# Nanobody replacements against Devosiaceae PhnN

The target was ribose 1,5-bisphosphate phosphokinase PhnN from Devosiaceae.

Target sequence: MTGIFVAVVGPSGVGKDSLIAFARARFEGSGRVTFVKRVVTREAHGGSEDHDSMDGAAFAAAEAAGQFALNWDAHGLRYGLPIALENDLQAGRAVVANLSRAVIPALVERYPHAVVVSVVADRDVIAQRLANRGRETEESIQRRLDRSVGDRLPASTVRIDNSGDLAVAGEQFVRLLQDVTAAVRA

Starting nanobody, numbered sequentially along the chain: QVQLQESGGGLVQPGGSLRLSCAASGSGIIFLGGGWYRQTPGNQRELVATIEHSGNTNYADSLKGRFTISRENAENTVYLQMNSLKPEDTAIYYCKYLLLRVGRRPEDYWGQGTQVTVSS

Here is the predicted structure of the unmutated complex.
Amino acid sequence: MTGIFVAVVGPSGVGKDSLIAFARARFEGSGRVTFVKRVVTREAHGGSEDHDSMDGAAFAAAEAAGQFALNWDAHGLRYGLPIALENDLQAGRAVVANLSRAVIPALVERYPHAVVVSVVADRDVIAQRLANRGRETEESIQRRLDRSVGDRLPASTVRIDNSGDLAVAGEQFVRLLQDVTAAVRA
Amino acid sequence: QVQLQESGGGLVQPGGSLRLSCAASGSGIIFLGGGWYRQTPGNQRELVATIEHSGNTNYADSLKGRFTISRENAENTVYLQMNSLKPEDTAIYYCKYLLLRVGRRPEDYWGQGTQVTVSS
Repeated sequence: MTGIFVAVVGPSGVGKDSLIAFARARFEGSGRVTFVKRVVTREAHGGSEDHDSMDGAAFAAAEAAGQFALNWDAHGLRYGLPIALENDLQAGRAVVANLSRAVIPALVERYPHAVVVSVVADRDVIAQRLANRGRETEESIQRRLDRSVGDRLPASTVRIDNSGDLAVAGEQFVRLLQDVTAAVRA
Repeated sequence: QVQLQESGGGLVQPGGSLRLSCAASGSGIIFLGGGWYRQTPGNQRELVATIEHSGNTNYADSLKGRFTISRENAENTVYLQMNSLKPEDTAIYYCKYLLLRVGRRPEDYWGQGTQVTVSS
């Protein structure tokens, strides 16, 4: 039975990566969930190499070789999800990825059973988190990308509030992933 | 097949209480969220209360403090406790579930509705 794609969306500073890391630690070694990183293009001289990034020429070659399950362009950057995630779905594993809202229409078209998780937080919490990280270029671009498509998500979107203790939101996300993986195995 | 079974409606005096329940049945269903809505003749359905997968609840402002939504995980059942009922609460009450089913997109399912009448 094919596994479920779980897309995690939300504004920069809401704590998507922290929430995903919490869940990754809980599912480590289980074989039930695969956590996928986005690949993003970087400047010609490695100014943003601390993420899963590649230069534009390498990205174009990977695209031509069919190495992305989904890819998209925004504001001079290119993004991709590695095609290998489809092996995980075919094996019945849930797949979790941090995506922008702009990608959700394409995601649902390709993976109609996908579950979209919208992570929200109080405005002042978001502002403090962004100040602590120094406004990284990738995050600034993500905010711009989200605005260019608008804020509408499928009516079926599941909301998780990450304004408070990470463990509270983390347990809610873990419970969702437990439910989603149980549905596939049933 | 997914079926939602509402119960607990009926006739009650002003100031009384009712407890509505909505049980979801079917194999391979996963609760993603639920709620209660109500409708009077000639009007659109209006939100009464929701309960999210997380357990967080929301209520229509005018009903806060009188109505309580809750969920029984073991039975796939969502409840609406209605206290201090008033004639203006008379309506058909519908439960709604957001469910994930194997082989289907996540989508809303609605009950058939249960009548609540607050009057003499």

Every structure and binding outcome described here was predicted by computation rather than measured.

## p.Leu32Tyr/p.Asn58Asp/p.Leu100Met

The mutant p.Leu32Tyr/p.Asn58Asp/p.Leu100Met was predicted to bind much worse than the starting design, which served as the reference. In the reference, CDR1 Leu32 lay against target Val158, CDR2 Asn58 grazed target Arg159, and CDR3 Leu100 brushed target His113 and Val115. The mutant could not be placed reliably, so the damage could not be traced to any one replacement.

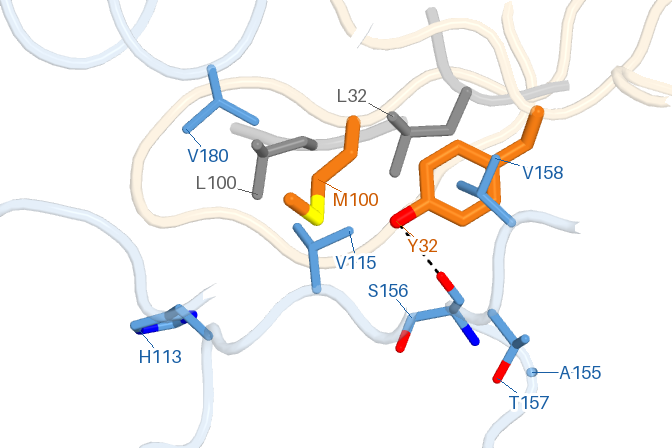
Replacements p.Leu32Tyr/p.Leu100Met near target His113, Val115 and Val158, with old side chains gray, new ones orange and target residues blue. Dashes in these pictures mark polar contacts in a single prediction; some don't hold up in repeat predictions, and the text doesn't count them.

## p.Ser54Val

With p.Ser54Val, the modelled interaction got weaker. Ser54 in CDR2 had rested against target Gln172. Valine exchanged a small polar side chain for a branched nonpolar one, but no dependable complex emerged to explain the loss.

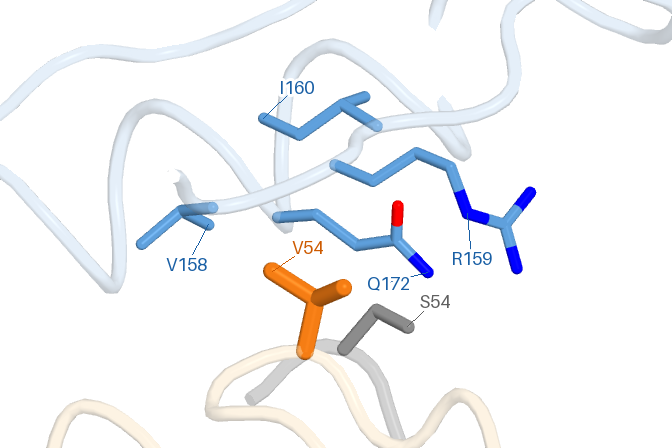
Replacement p.Ser54Val with target Val158, Arg159, Ile160 and Gln172.

## p.Glu52Trp/p.His53Trp/p.Leu100Tyr

Combining p.Glu52Trp/p.His53Trp/p.Leu100Tyr was expected to hurt badly. In CDR2, Glu52 had formed a salt bridge with target Arg159, while His53 lay against the target helix at Arg175 and Leu176 and hydrogen-bonded to Asp179. The mutant's position was uncertain. Losing the charge pair was a plausible cause, as was crowding by the larger rings, including the one replacing lightly engaged binder Leu100.

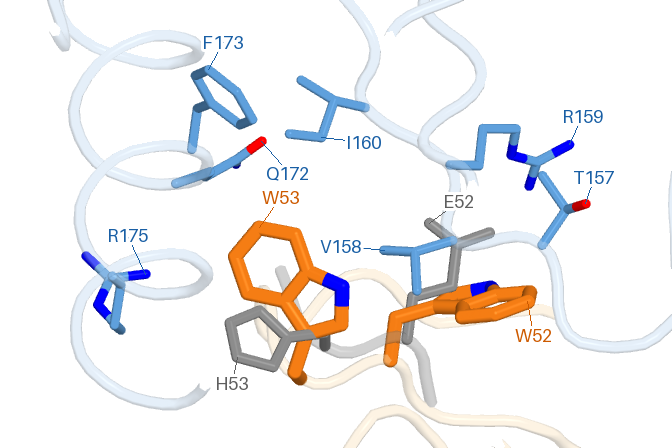
Replacements p.Glu52Trp/p.His53Trp, overlaid on the reference pose, with target Arg159, Gln172 and Arg175.

## p.Ser54Val/p.Leu98Phe/p.Arg104Glu

The set p.Ser54Val/p.Leu98Phe/p.Arg104Glu was predicted to be very harmful. Besides altering the binder's contact with target Gln172, it changed CDR3, where Leu98 had met target Ser156 and Arg104 had made a backbone hydrogen bond to target His113. With no credible binding arrangement, the effects of the valine, the added ring and the charge reversal remained entangled.

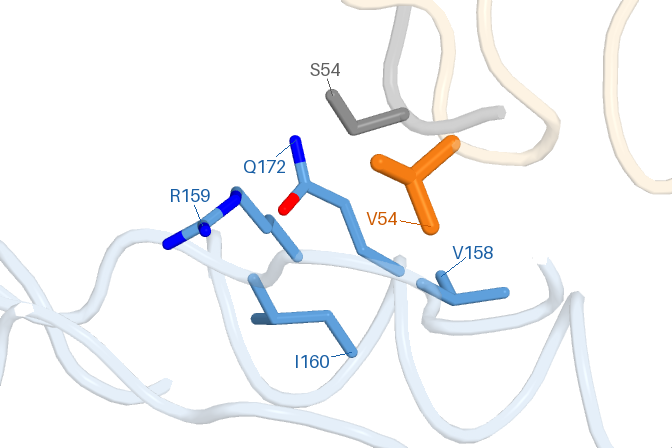
Replacement p.Ser54Val from this combination, beside target Arg159, Ile160 and Gln172.

## p.Gly34Ala/p.His53Asn/p.Pro106Ala

The modelled interaction became far weaker with p.Gly34Ala/p.His53Asn/p.Pro106Ala. CDR1 Gly34 had lacked a consistent target contact, whereas CDR3 Pro106 had leaned on target His113 and Ser156. Asparagine removed the binder's His53 ring from beside the target helix, and either alanine could have changed backbone shape. These remained possibilities, since the mutant had no trustworthy placement.

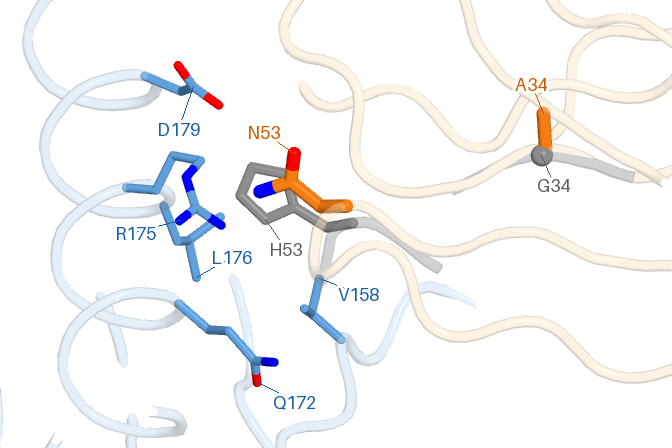
Replacements p.Gly34Ala/p.His53Asn, overlaid on the reference pose, with target Arg175, Leu176 and Asp179.

## p.Leu32Val/p.Glu52Gln/p.Gly103Ala

A nanobody carrying p.Leu32Val/p.Glu52Gln/p.Gly103Ala was predicted to bind far worse. Valine shortened the side chain that had reached target Val158, and neutral glutamine could not preserve the salt bridge to target Arg159. Alanine added a methyl group where CDR3 Gly103 had skimmed target His113. Any of these might have contributed, and the complex was left poorly defined.

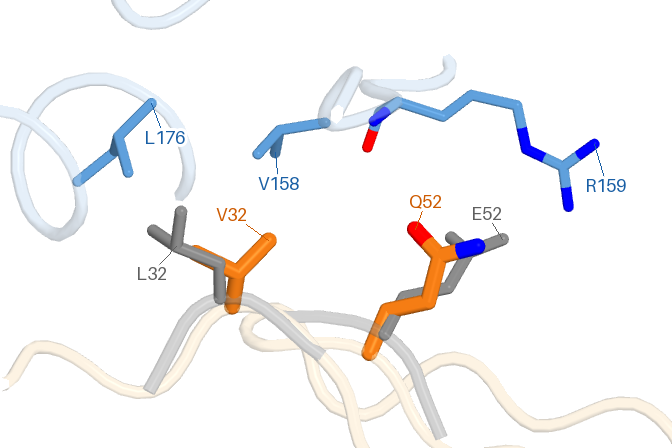
Replacements p.Leu32Val/p.Glu52Gln, overlaid on the reference pose, with target Val158, Arg159 and Leu176.

## p.His53Ser

On its own, p.His53Ser was predicted to be severely harmful. No reliable bound arrangement remained. Serine was probably too short to cover target Arg175 and Leu176 while also reaching Asp179, as histidine had done. This single replacement pointed to binder position 53 as an anchor on the helix.

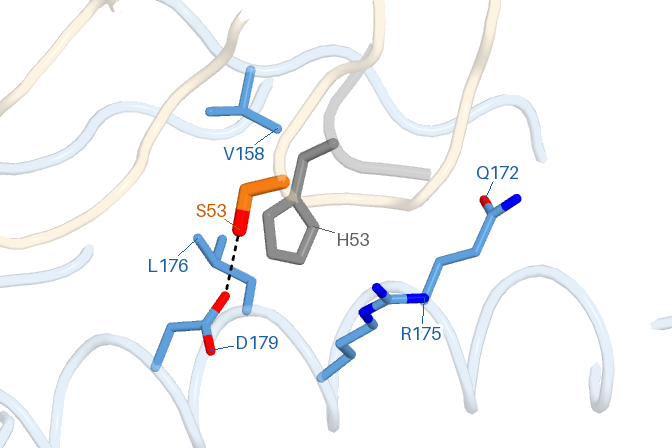
Replacement p.His53Ser with target Arg175, Leu176 and Asp179.

## p.Leu32Met

Replacement p.Leu32Met was predicted to be harmless but brought no gain. The flexible methionine contacted target Val115 and Ser156 instead of Val158, which binder His53 picked up. Binder Ser54 lost its contact with target Gln172, and target His113 lost both its hydrogen bond from binder Arg104 and its packing against binder Pro106. Gains and losses apparently balanced, and the replacement was not kept.

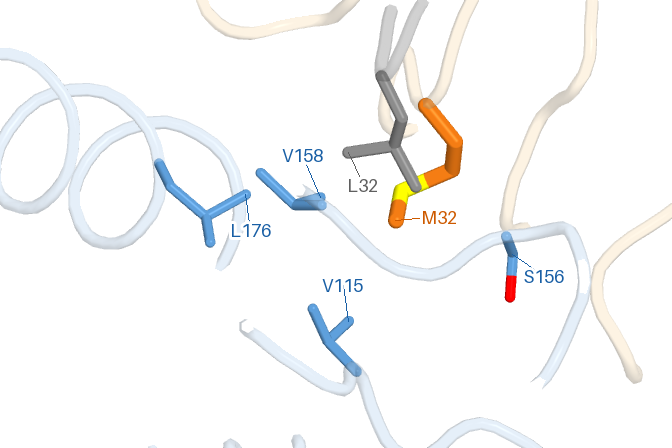
Replacement p.Leu32Met with target Val115, Ser156 and Val158.

## p.Leu98Ser

After p.Leu98Ser, the modelled interaction stayed about as strong. Serine touched target Ser156 as leucine had, suggesting that this spot on the target loop did not require a large hydrophobic partner. The reference kept its leucine.

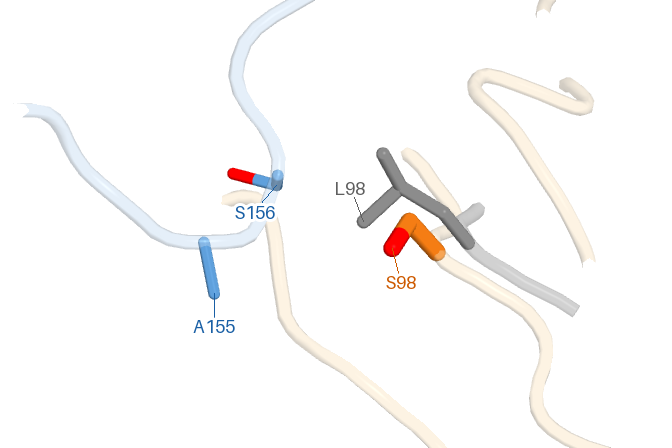
Replacement p.Leu98Ser with target Ala155 and Ser156.

## p.Gly103Phe

Introducing p.Gly103Phe was expected to hurt. Binder Gly103 had made only glancing contact with target His113, and the mutant could not be positioned with confidence. The CDR3 loop may have needed glycine's small size or backbone freedom. The starting design was still the reference.

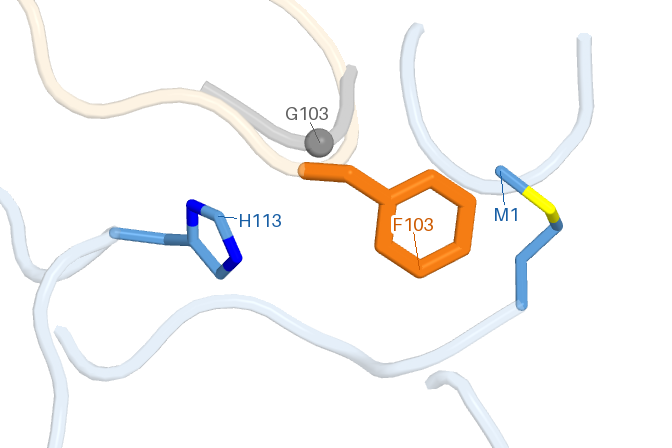
Replacement p.Gly103Phe with target Met1 and His113.

## p.Leu32Phe/p.Ser54Val/p.Arg104Tyr

The mutant p.Leu32Phe/p.Ser54Val/p.Arg104Tyr was predicted to bind better and became the reference. Binder Phe32 kept the contact with target Val158 and extended to Val115 and Ser156, while binder Val54 still met target Gln172. Binder Tyr104 only brushed target His113, without arginine's backbone hydrogen bond. Elsewhere, binder Leu98 gained contact with target Ala155, and binder Pro106 lost its packing against target His113.

A broad nonpolar ring spanning the valines of the target's strands offered a plausible explanation, but no mutant isolated it. Because p.Ser54Val had been unfavorable alone, its cost was presumably either outweighed or changed by the accompanying replacements.

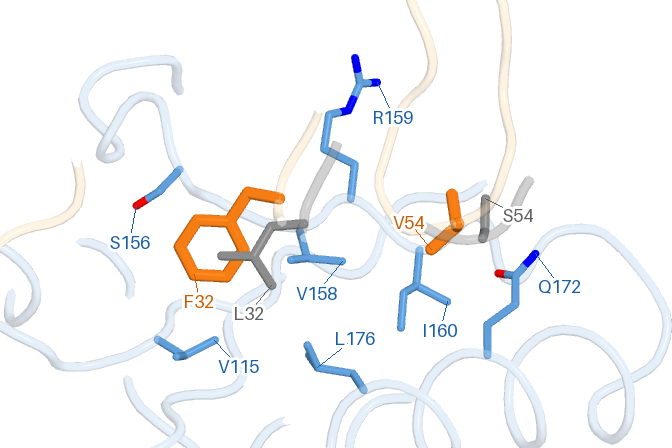
Replacements p.Leu32Phe/p.Ser54Val with target Val115, Ser156, Val158 and Gln172.

## p.Leu100Gln

With p.Leu100Gln, the modelled interaction got much stronger, and this mutant became the reference. Binder Leu100 had by then been resting against target His113; glutamine instead hydrogen-bonded to that residue's backbone. Binder Gly103 also gained a backbone hydrogen bond to target His113, and binder Val102 reached target Val184, although binder Arg105 lost contact with target Pro112. The amide probably suited this target loop because it could satisfy an exposed backbone group, which leucine could not, and it may have helped seat the neighboring CDR3 residues.

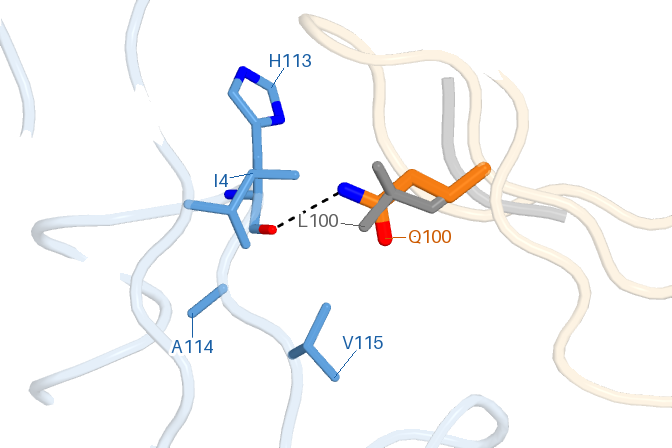
Replacement p.Leu100Gln with target His113, Ala114 and Val115.

## p.Leu98Tyr

Replacement p.Leu98Tyr was predicted to be harmful and was dropped. Tyrosine contacted target Ala155 and Ser156, just as leucine had, so the contacts did not explain the decline. Alongside the tolerated serine and the unfavorable combination containing phenylalanine, the result hinted that aromatic bulk suited binder position 98 poorly.

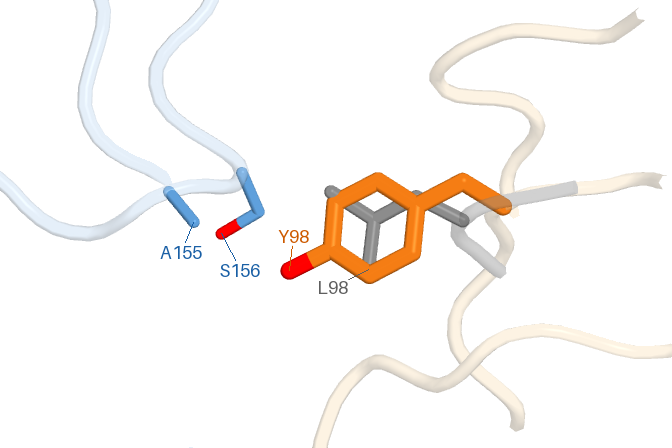
Replacement p.Leu98Tyr with target Ala155 and Ser156.

## p.Phe32Glu

The p.Phe32Glu mutant was predicted to bind far worse, leaving the reference unchanged. Phenylalanine had covered target Val115, Ser156 and Val158, whereas glutamate gave no convincing complex. Removing the ring likely sacrificed packing, and burying a carboxylate against this largely nonpolar patch would have been costly.

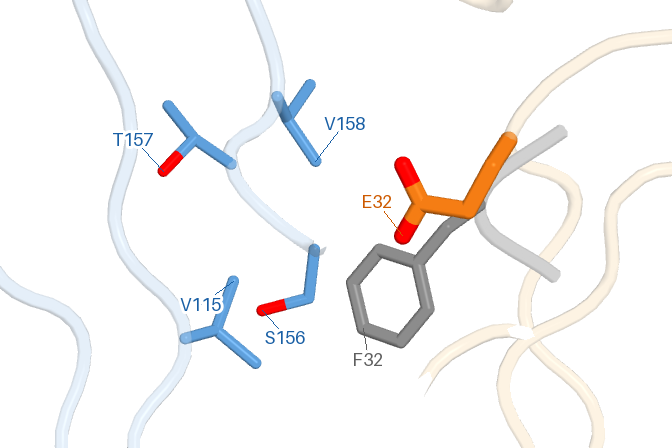
Replacement p.Phe32Glu with target Val115, Ser156 and Val158.

## p.His53Tyr

Replacement p.His53Tyr was expected to help and was carried forward. Like histidine, tyrosine lay against target Val158 and Leu176 and hydrogen-bonded to Asp179. It gave up packing against target Arg175 but added hydrogen bonds to the backbone of Arg175 and Leu176. A longer aromatic side chain with a polar tip seemed to match this helix. By comparison, serine and asparagine may have lacked reach and tryptophan may have been too wide, though the latter two were tried only in combinations.

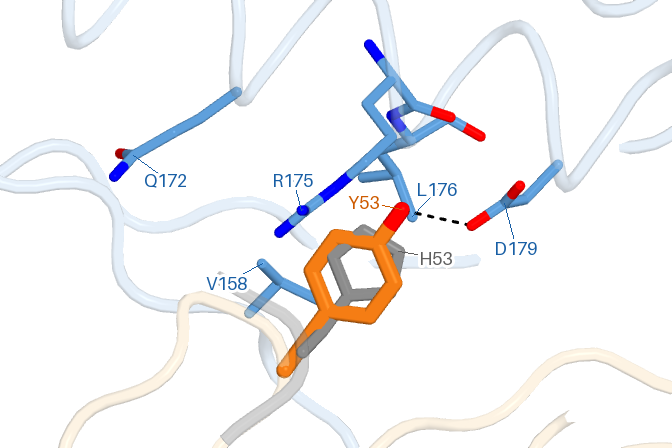
Replacement p.His53Tyr with target Val158, Arg175, Leu176 and Asp179.

## p.Leu32Phe/p.His53Tyr/p.Ser54Val/p.Leu100Gln/p.Arg104Tyr

The best design overall carried p.Leu32Phe/p.His53Tyr/p.Ser54Val/p.Leu100Gln/p.Arg104Tyr. It was predicted to bind far better than the starting nanobody, with a confidently modelled interface.

Final sequence: QVQLQESGGGLVQPGGSLRLSCAASGSGIIFFGGGWYRQTPGNQRELVATIEYVGNTNYADSLKGRFTISRENAENTVYLQMNSLKPEDTAIYYCKYLLQRVGYRPEDYWGQGTQVTVSS

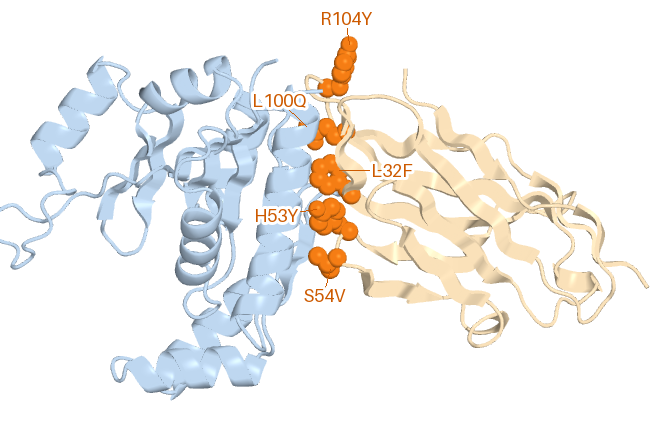
The whole final complex, with the target pale blue, the binder pale orange and side chains that differ from the start as orange spheres.

## What the predictions favored

The predictions favored a nonpolar side chain at binder position 32, phenylalanine in the best design, over target Val115 and Val158. At binder position 53 they preferred a ring able to hydrogen-bond to the target helix around Asp179, with tyrosine ahead of histidine. At binder position 100 they strongly preferred glutamine to leucine, as a polar partner for the backbone of target His113.

Around these, the best design retained acidic Glu52 against target Arg159, although that position was never changed alone. Its hydrophobic Ile30 and Val102, never varied, lay on the target helix around Ala183. Binder Gly103 and Tyr104 both made backbone hydrogen bonds to target His113 in the final model. Framework Arg71 sat close to the like-charged target Arg175, a possible but untested liability.

On the binder, the predictions disfavored a negative charge at 32, a small side chain at 53, aromatic bulk at 98 or 103, and valine at 54 as a lone replacement. Both combinations that removed the acid at 52 also fared badly.